A binder for this site has to solve a mixed chemical problem. The surface is mostly helix, studded with acidic side chains, but between the charges lie small residues, greasy patches and a tight loop, with an arginine toward one edge. A binder must answer the charge and also fill the shallow, uncharged ground between.

The target is a DNA-binding transcriptional regulator of the HxlR family, from Streptomycetaceae. The binder is a nanobody, a single antibody domain that makes contact through three loops, CDR1, CDR2 and CDR3. Both the complexes and the verdicts on binding here are computed from models, not measured at the bench.

Target sequence: MEEEELCPCRPLLDRLGDRWSALTLSLLGEGPAYFGELERRMSPVSRKVLTQTLRGLERDGLVLRTVEQSPVVRVSYALSELGASLTGPLLAIRRWTDRHQPSVDAARSAYDAARPSPGVTALRERAAAGRATSVA
Starting nanobody: QVQLVESGGGLVQPGRSLRLSCAASGYGVVYWKMAWYRQAPGKQRELVASILYGGITDYADSVKGRFTISRDNGKNTVYLQMNSLKPEDTAVYYCNVGGGRYWGQGTQVTVSS

Predicted complex (target, then binder):
């Protein structure tokens, strides 16, 4: 696997993991929306965060910004073809998560119960003056 | 400038089939979720089925296994194949695109026992 192929996809993968970006893409999968409509549906997102989110999606070529020239100038957002092709994969991940999150939670609980937590390590350090828990 | 033209409704006997079509026009509409809703007399409009640009579908529980939504992105057209029709499927069926923003005029489906 070439290093460049890993590196170029990193910013897009980070975008997809951002909850506001993912939610924006999902909402725009339904069709175009005005800024105010997105803001209401994505409460409690701040206007600043929504603006930054839309800019990033536009920069990645996933969202198109259109100025409507009706008697009132209005700005709408819609998925590009590239953005539209991504809504299916995002929904598939969400469906998997909704179905399997309890199993993931159970596995996490079992793992945590089987190994020392930072609190258990801290208790061991108090008793023994150990330093194993200072790794950031 | 989004326009939706529905067709395919009618009167059928229980157990029979109908195929609804909705031809959409407008810039970018092919990339939007397309959906069929229905409204029976005295009831609220309800989602029947939806389909994303990439073909992922969703169905109301009452129609799963009997209805199939599909789309032809080259024609900007969404279809609803309705098999094994029941009297409770009687309703006006509406094509929807744009997340509730654009609606067709509706086409009547009547399943008469």
């Amino acid at each position: 696997m070439e290093e460049e192929e890993l590196c170029p996809c990193r910013p897009l993968l980070d975008r997809l993991g951002d909850r506001w970006s993912a939610l924006t893409l999902s909402l725009l999968g339904e069709g175009p929306a005005y800024f105010g409509e997105l803001e209401r549906r994505m409460s409690p997102v701040s206007r600043k965060v929504l603006t930054q989110t839309l800019r990033g999606l536009e920069r990645d070529g996933l969202v198109l910004r259109t100025v409507e020239q009706s008697p009132v100038v209005r700005v709408s957002y819609a998925l590009s073809e590239l953005g539209a092709s991504l809504t299916g994969p995002l929904l598939a991940i969400r469906r998997w998560t909704d179905r399997h999150q309890p199993s993931v939670d159970a596995a996490r609980s079992a793992y945590d119960a089987a190994r020392p937590s930072p609190g258990v390590t801290a208790l061991r350090e108090r008793a023994a003056a150990g330093r194993a828990t200072s790794v950031a | 400038q989004v326009q939706l033209v529905e067709s395919g409704g009618g009167l059928v006997q229980p157990g029979r089939s109908l195929r609804l079509s909705c031809a959409a026009s407008g810039y970018g509409v092919v990339y939007w979720k397309m959906a069929w809703y229905r409204q029976a007399p005295g009831k609220q409009r309800e989602l029947v089925a939806s389909i994303l640009y990439g073909g992922i579908t969703d169905y109301a529980d009452s129609v799963k296994g009997r209805f199939t939504i599909s789309r032809d992105n080259g024609k900007n057209t969404v279809y609803l194949q309705m098999n094994s029709l029941k009297p409770e499927d009687t309703a006006v069926y509406y094509c929807n695109v744009g997340g509730g923003r654009y609606w067709g005029q509706g086409t009547q489906v009547t399943v008469s026992s």

Numbering runs sequentially along each chain as shown, not by an antibody scheme. In the starting model, CDR1 places Tyr31 on target Glu81 and Ala84, Trp32 on target Gly31 and Pro32, and Lys33 beside target Glu30, with which it forms a salt bridge. In CDR2, Tyr53 hydrogen-bonds to target Glu81 and Ile56 rests on target Gly88. In CDR3, the backbones of Gly98 and Gly99 bond to that of target Glu30, while Arg101 pairs with target Glu37. Each mutant below is compared with the incumbent, the best design so far, which at first is the starting nanobody.

What does a mutant do with tyrosine in place of Trp32 and asparagine in place of Asp58? Trp32 covers target Gly31 and Pro32; Asp58, in CDR2, only grazes target Arg95.
Result: The pair is predicted to be strongly harmful, and the incumbent stays. The model gives no reliable placement for either new residue. A smaller ring at 32 and a lost negative charge near Arg95 may both contribute, but the two effects can't be separated.

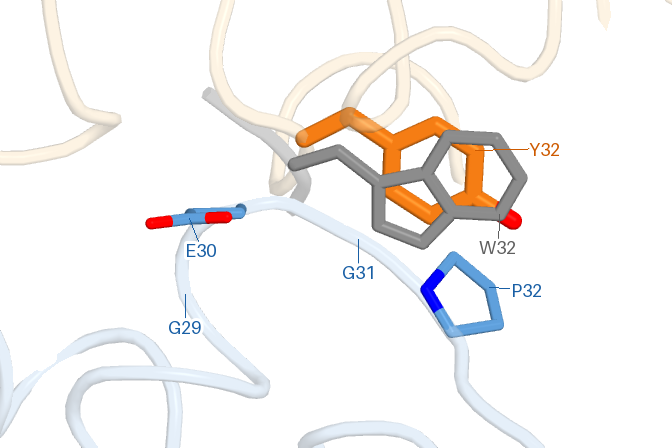
Tyrosine in place of Trp32, with the old side chain in gray, the new one in orange and target residues Gly29, Glu30, Gly31 and Pro32 in blue. Throughout, dashed lines are the polar contacts of just the one model drawn; the text goes by what most predictions agree on, which may be fewer bonds.

Can Tyr53 do without its hydroxyl? This mutant has phenylalanine in place of Tyr53, plus alanine in place of Gly99. Tyr53 hydrogen-bonds to target Glu81 and lies against Ala84 and Ser85; Gly99 makes a backbone hydrogen bond with target Glu30.
Result: Together these mutations are predicted to be harmful, so the incumbent is unchanged. The new contacts are too uncertain to read. Phenylalanine can't make a side-chain hydrogen bond to Glu81, a likely part of the cost, though the change at Gly99 may share the blame.

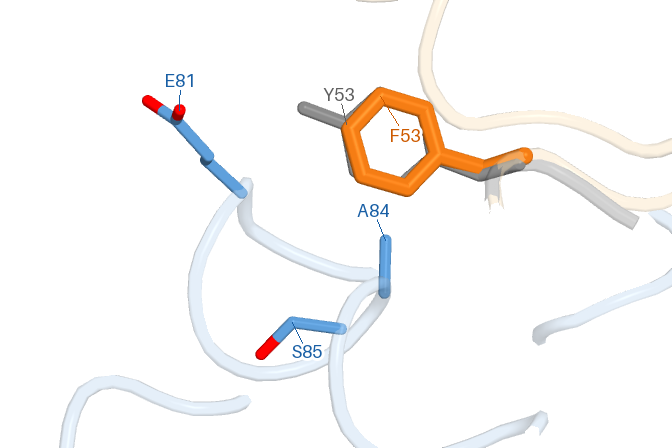
Phenylalanine in place of Tyr53, beside target Glu81, Ala84 and Ser85.

What if CDR2 swaps its aromatic position? Here asparagine stands in place of Tyr53 and phenylalanine in place of Ile56. Tyr53 has the contacts just described, and Ile56 sits on target Gly88.
Result: Harmful, according to the prediction, and neither mutation is kept. Neither new side chain has a dependable position in the model. Asparagine is polar but has no ring to cover Ala84 and Ser85, which may matter; the part played by phenylalanine at 56 remains unknown.

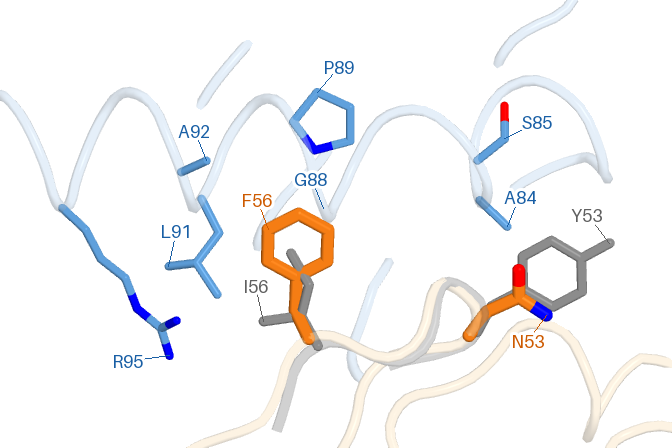
Asparagine in place of Tyr53 and phenylalanine in place of Ile56, near target Ala84, Ser85, Gly88 and Leu91.

Does it matter which positive residue faces Glu37? This mutant carries lysine in place of Arg101 and lysine in place of Met34. Arg101 pairs with target Glu37 and its side chain hydrogen-bonds to the backbone of target Pro32. Met34, in CDR1, has no lasting contact with the target.
Result: The double mutation is predicted to be helpful and becomes the incumbent. Lys101 keeps both of the old contacts, and Lys34 still makes none. Elsewhere, Leu52 now rests on target Leu91, while Gly99 loses its bond to Glu30. The added greasy contact may help, but the model doesn't show which mutation deserves credit.

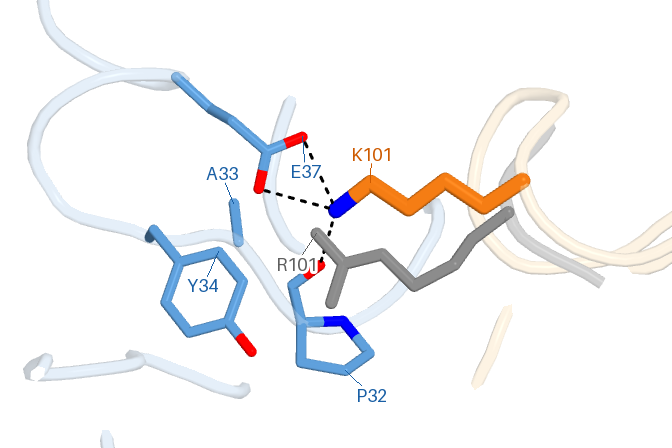
Lysine in place of Arg101, near target Pro32, Ala33, Tyr34 and Glu37.

How much side chain does position 52 need? The next mutant has alanine in place of Leu52 and isoleucine in place of Gly99. Leu52, in CDR2, covers target Thr87 and Leu91; Gly99 now has only slight contact with target Glu30.
Result: A strongly harmful pair, by prediction, and the incumbent holds. Where the new residues settle can't be said with confidence. Alanine is probably too small to replace leucine's greasy contact, but bulk at 99 could be just as costly.

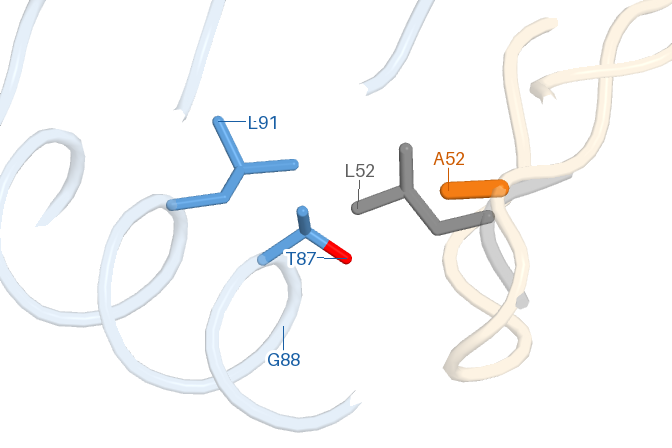
Alanine in place of Leu52, near target Thr87, Gly88 and Leu91.

What happens with valine in place of Tyr53, as the only mutation? In the incumbent, Tyr53 hydrogen-bonds to target Glu81 and also lies against Glu81, Ala84 and Ser85.
Result: This single mutation is predicted to be strongly harmful, so Tyr53 remains. The model doesn't settle on a pose for Val53. Valine has neither a ring nor a polar group, so it probably gives up both the coverage and the hydrogen bond.

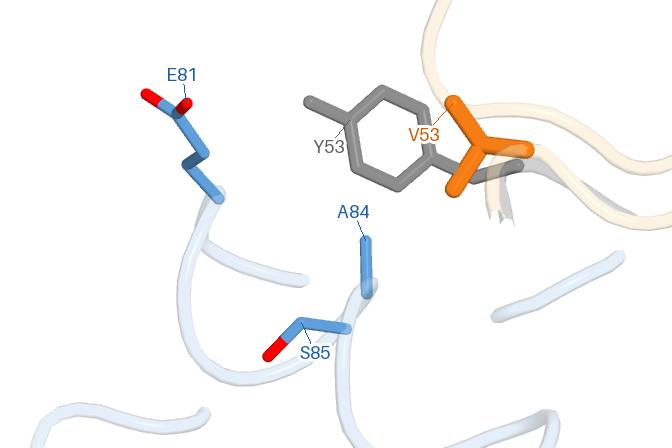
Valine in place of Tyr53, beside target Glu81, Ala84 and Ser85.

Would a larger aromatic suit CDR1? The mutant has tryptophan in place of Tyr31, which leans on target Glu81 and Ala84.
Result: The prediction is harmful, and the incumbent keeps its tyrosine. Trp31 still touches Glu81 but no longer reaches Ala84. The bulkier ring probably fits this spot less well.

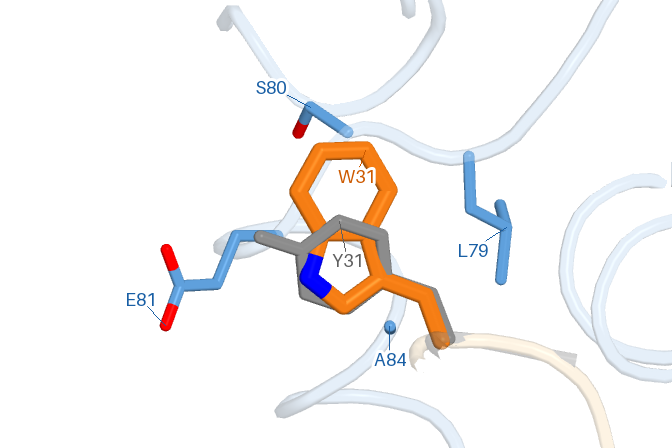
Tryptophan in place of Tyr31, near target Leu79, Ser80, Glu81 and Ala84.

Can a smaller, partly polar residue serve at 52? This mutant has threonine in place of Leu52, the residue covering target Thr87 and Leu91.
Result: On its own, threonine is predicted to be strongly harmful, and it is not carried forward. Its contacts can't be assigned reliably. Threonine is shorter and more polar than leucine, so it likely makes a poorer partner for Leu91.

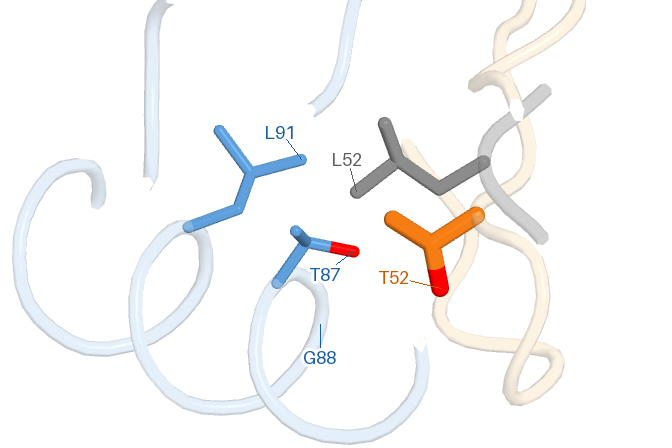
Threonine in place of Leu52, near target Thr87, Gly88 and Leu91.

If position 53 favors a ring, will a bigger one do? Tryptophan in place of Tyr53 is the only mutation, tested against tyrosine's hydrogen bond to target Glu81 and its contacts with Glu81, Ala84 and Ser85.
Result: Strongly harmful, the prediction says, and Tyr53 stays once more. No trustworthy contacts emerge for Trp53. It keeps an aromatic ring but is larger and lacks the hydroxyl, and either difference could be to blame.

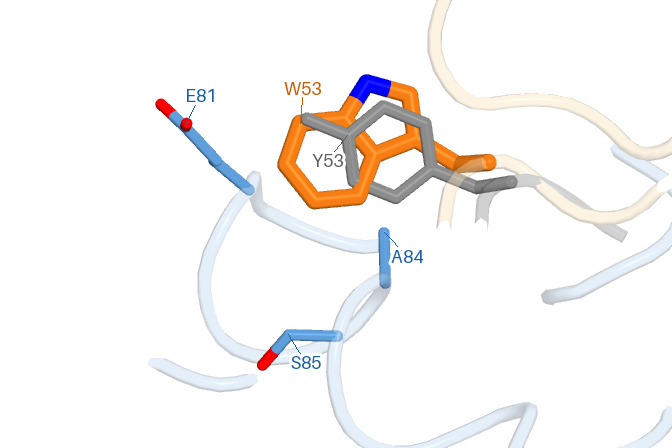
Tryptophan in place of Tyr53, beside target Glu81, Ala84 and Ser85.

What does trimming position 56 do? The mutant has valine in place of Ile56, which in the incumbent rests on target Gly88 and Leu91.
Result: The mutation is predicted to be helpful, and Val56 joins the incumbent. It still rests on Gly88 but gives up Leu91. The contacts alone therefore don't explain the gain; a slimmer side chain may simply fit better here.

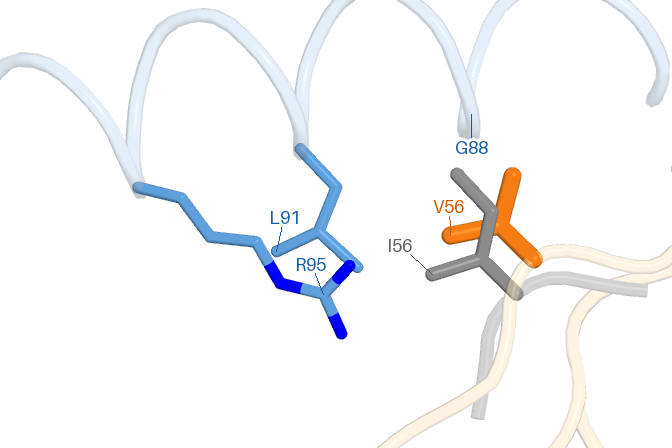
Valine in place of Ile56, near target Gly88, Leu91 and Arg95.

Can the CDR3 tip carry more side chain? This mutant has glutamate in place of Gly98 and leucine in place of Val97. Gly98 makes a backbone hydrogen bond with target Glu30, and Val97 brushes the same residue.
Result: The two mutations together are predicted to be strongly harmful, leaving the incumbent as it was. Neither new residue is placed with confidence. A negative charge beside Glu30 is likely to be repelled, although leucine's share can't be ruled out.

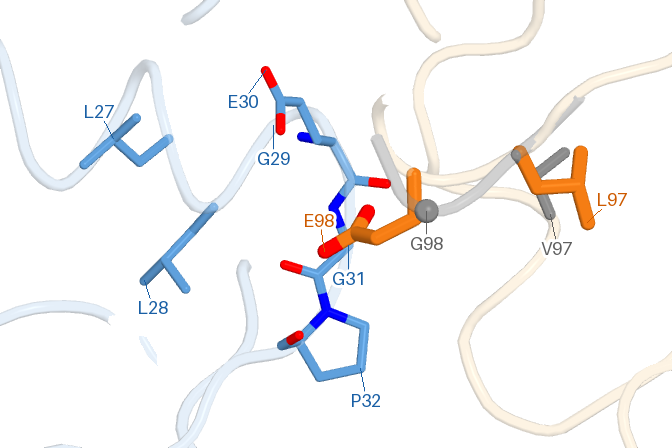
Glutamate in place of Gly98 and leucine in place of Val97, laid onto the earlier design's pose, near target Gly29, Glu30, Gly31 and Pro32.

What if two side chains at the margin change together? The mutant has alanine in place of Thr57 and threonine in place of Val97. Thr57 hydrogen-bonds to target Arg95 through its own backbone, and Val97 only brushes target Glu30.
Result: Predicted to be helpful, this pair enters the incumbent. Ala57 keeps just a light touch on Arg95, without the hydrogen bond, and Thr97 still brushes Glu30. Gly99 regains its backbone hydrogen bond with Glu30, which may offset the loss, but the credit can't be divided between the mutations.

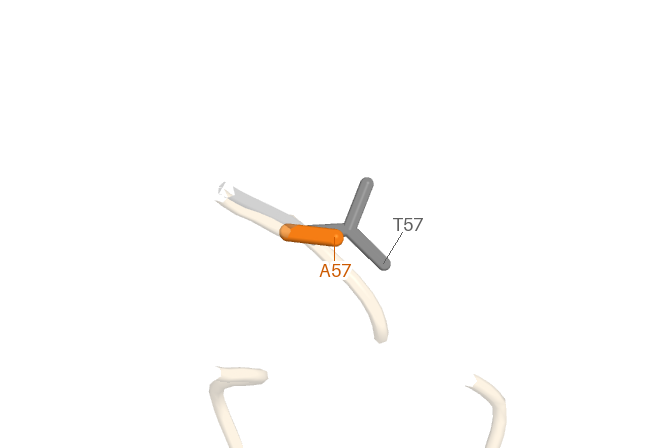
Alanine in place of Thr57, with no target residue close enough to be drawn.

Are near relatives good enough in two greasy spots? Phenylalanine stands in place of Trp32, which covers target Gly31 and Pro32, and isoleucine in place of Leu52, which covers target Thr87 and Leu91.
Result: The mutant is predicted to be harmful, and the incumbent is retained. Phe32 touches Glu30 as well as Gly31 and Pro32. Ile52 keeps Thr87 but loses Leu91, which Val56 now reaches, while Lys33 no longer lies against Glu30. The altered shapes probably fit less well overall, but neither can be singled out.

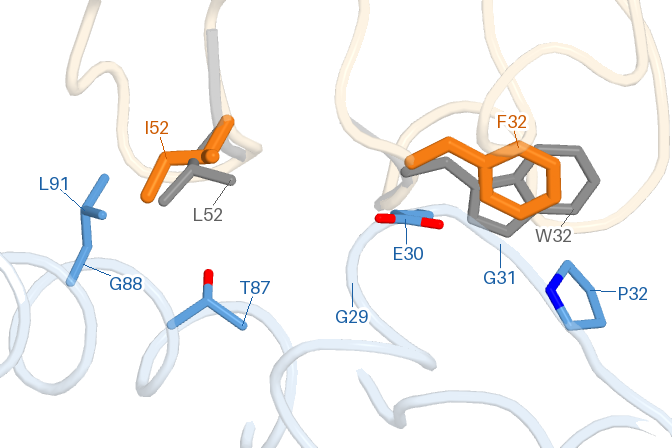
Phenylalanine in place of Trp32 and isoleucine in place of Leu52, near target Glu30, Gly31, Pro32, Thr87 and Leu91.

Does position 31 need a ring at all? Glutamine in place of Tyr31 is the sole mutation; the tyrosine rests on target Glu81 and Ala84.
Result: Glutamine is predicted to be harmful, and Tyr31 is kept. Oddly, Gln31 touches the same two residues, so the contact list doesn't account for the drop. The missing aromatic surface is a plausible reason.

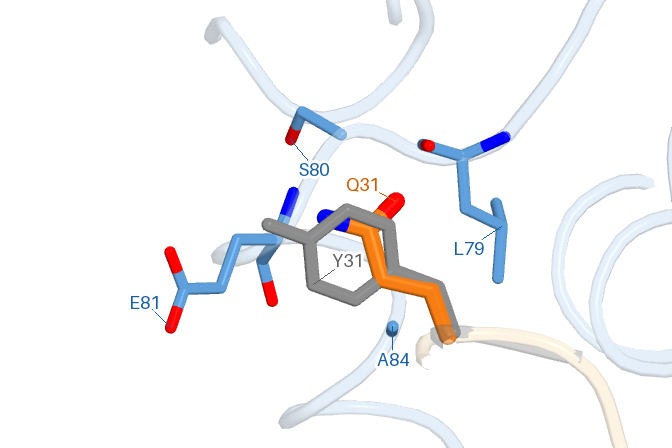
Glutamine in place of Tyr31, near target Leu79, Ser80, Glu81 and Ala84.

How does CDR1 tolerate two neighboring changes? This mutant has phenylalanine in place of Trp32 and histidine in place of Lys33. Trp32 covers target Gly31 and Pro32; Lys33 lies against target Glu30 and makes a backbone hydrogen bond with Gly29.
Result: Strongly harmful is the prediction for the pair, and the incumbent stands. The model can't place either new side chain with assurance. Histidine is usually less positively charged than lysine, which probably suits Glu30 less, but the change at 32 may also contribute.

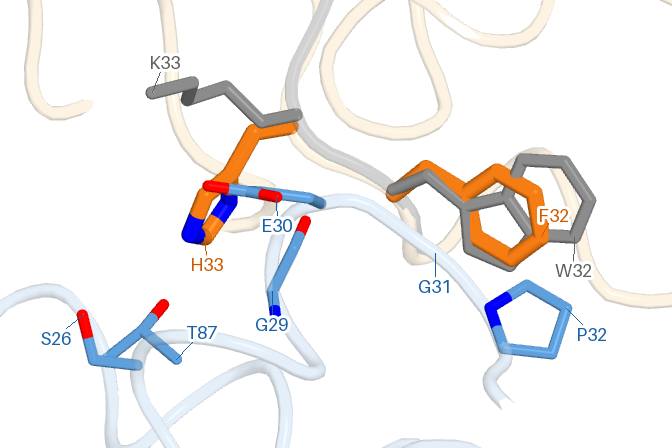
Phenylalanine in place of Trp32 and histidine in place of Lys33, near target Gly29, Glu30, Gly31 and Pro32.

The overall best is therefore the incumbent with Lys34, Val56, Ala57, Thr97 and Lys101. It is predicted to be a large improvement on the starting nanobody, though its modeled interface earns only moderate confidence. In that model, Asp58 also forms a salt bridge with target Arg95.

Final nanobody: QVQLVESGGGLVQPGRSLRLSCAASGYGVVYWKKAWYRQAPGKQRELVASILYGGVADYADSVKGRFTISRDNGKNTVYLQMNSLKPEDTAVYYCNTGGGKYWGQGTQVTVSS

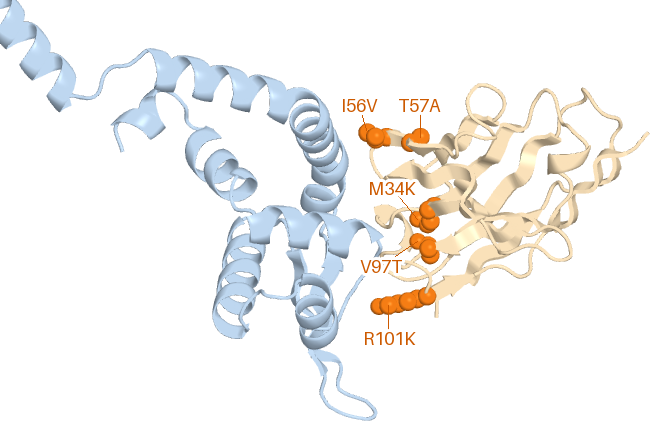
The whole final complex, with the target in pale blue, the nanobody in pale orange and the side chains that differ from the start as orange spheres.

What does this target want from a binder? The predictions favor tyrosine at 53 most clearly: phenylalanine, asparagine, valine and tryptophan all fare worse, the last two as single mutations. The position seems to need a ring of that size together with a hydroxyl near Glu81. Tyrosine is also favored at 31, over both a larger aromatic and a polar chain without a ring.

At 52, leucine suits the patch formed by Thr87 and Leu91. Threonine alone is predicted to be costly, and alanine and isoleucine fare poorly in combinations. At 56, valine is favored over isoleucine, so more grease isn't always better.

Opposite the acidic residues, positive charge makes sense: lysine at 101 faces Glu37, and lysine at 33 lies beside Glu30. The support is indirect, since both positions changed only alongside others. The same doubt covers tryptophan at 32, aspartate at 58 near Arg95, and the glycines at 98 and 99, whose backbones meet Glu30. Keeping them is the cautious choice.

What to avoid, on these predictions, is shrinking Leu52 or replacing Tyr53, and probably adding negative charge near Glu30. Margins such as 57 and 97 appear more forgiving, at least for the small changes that came together there.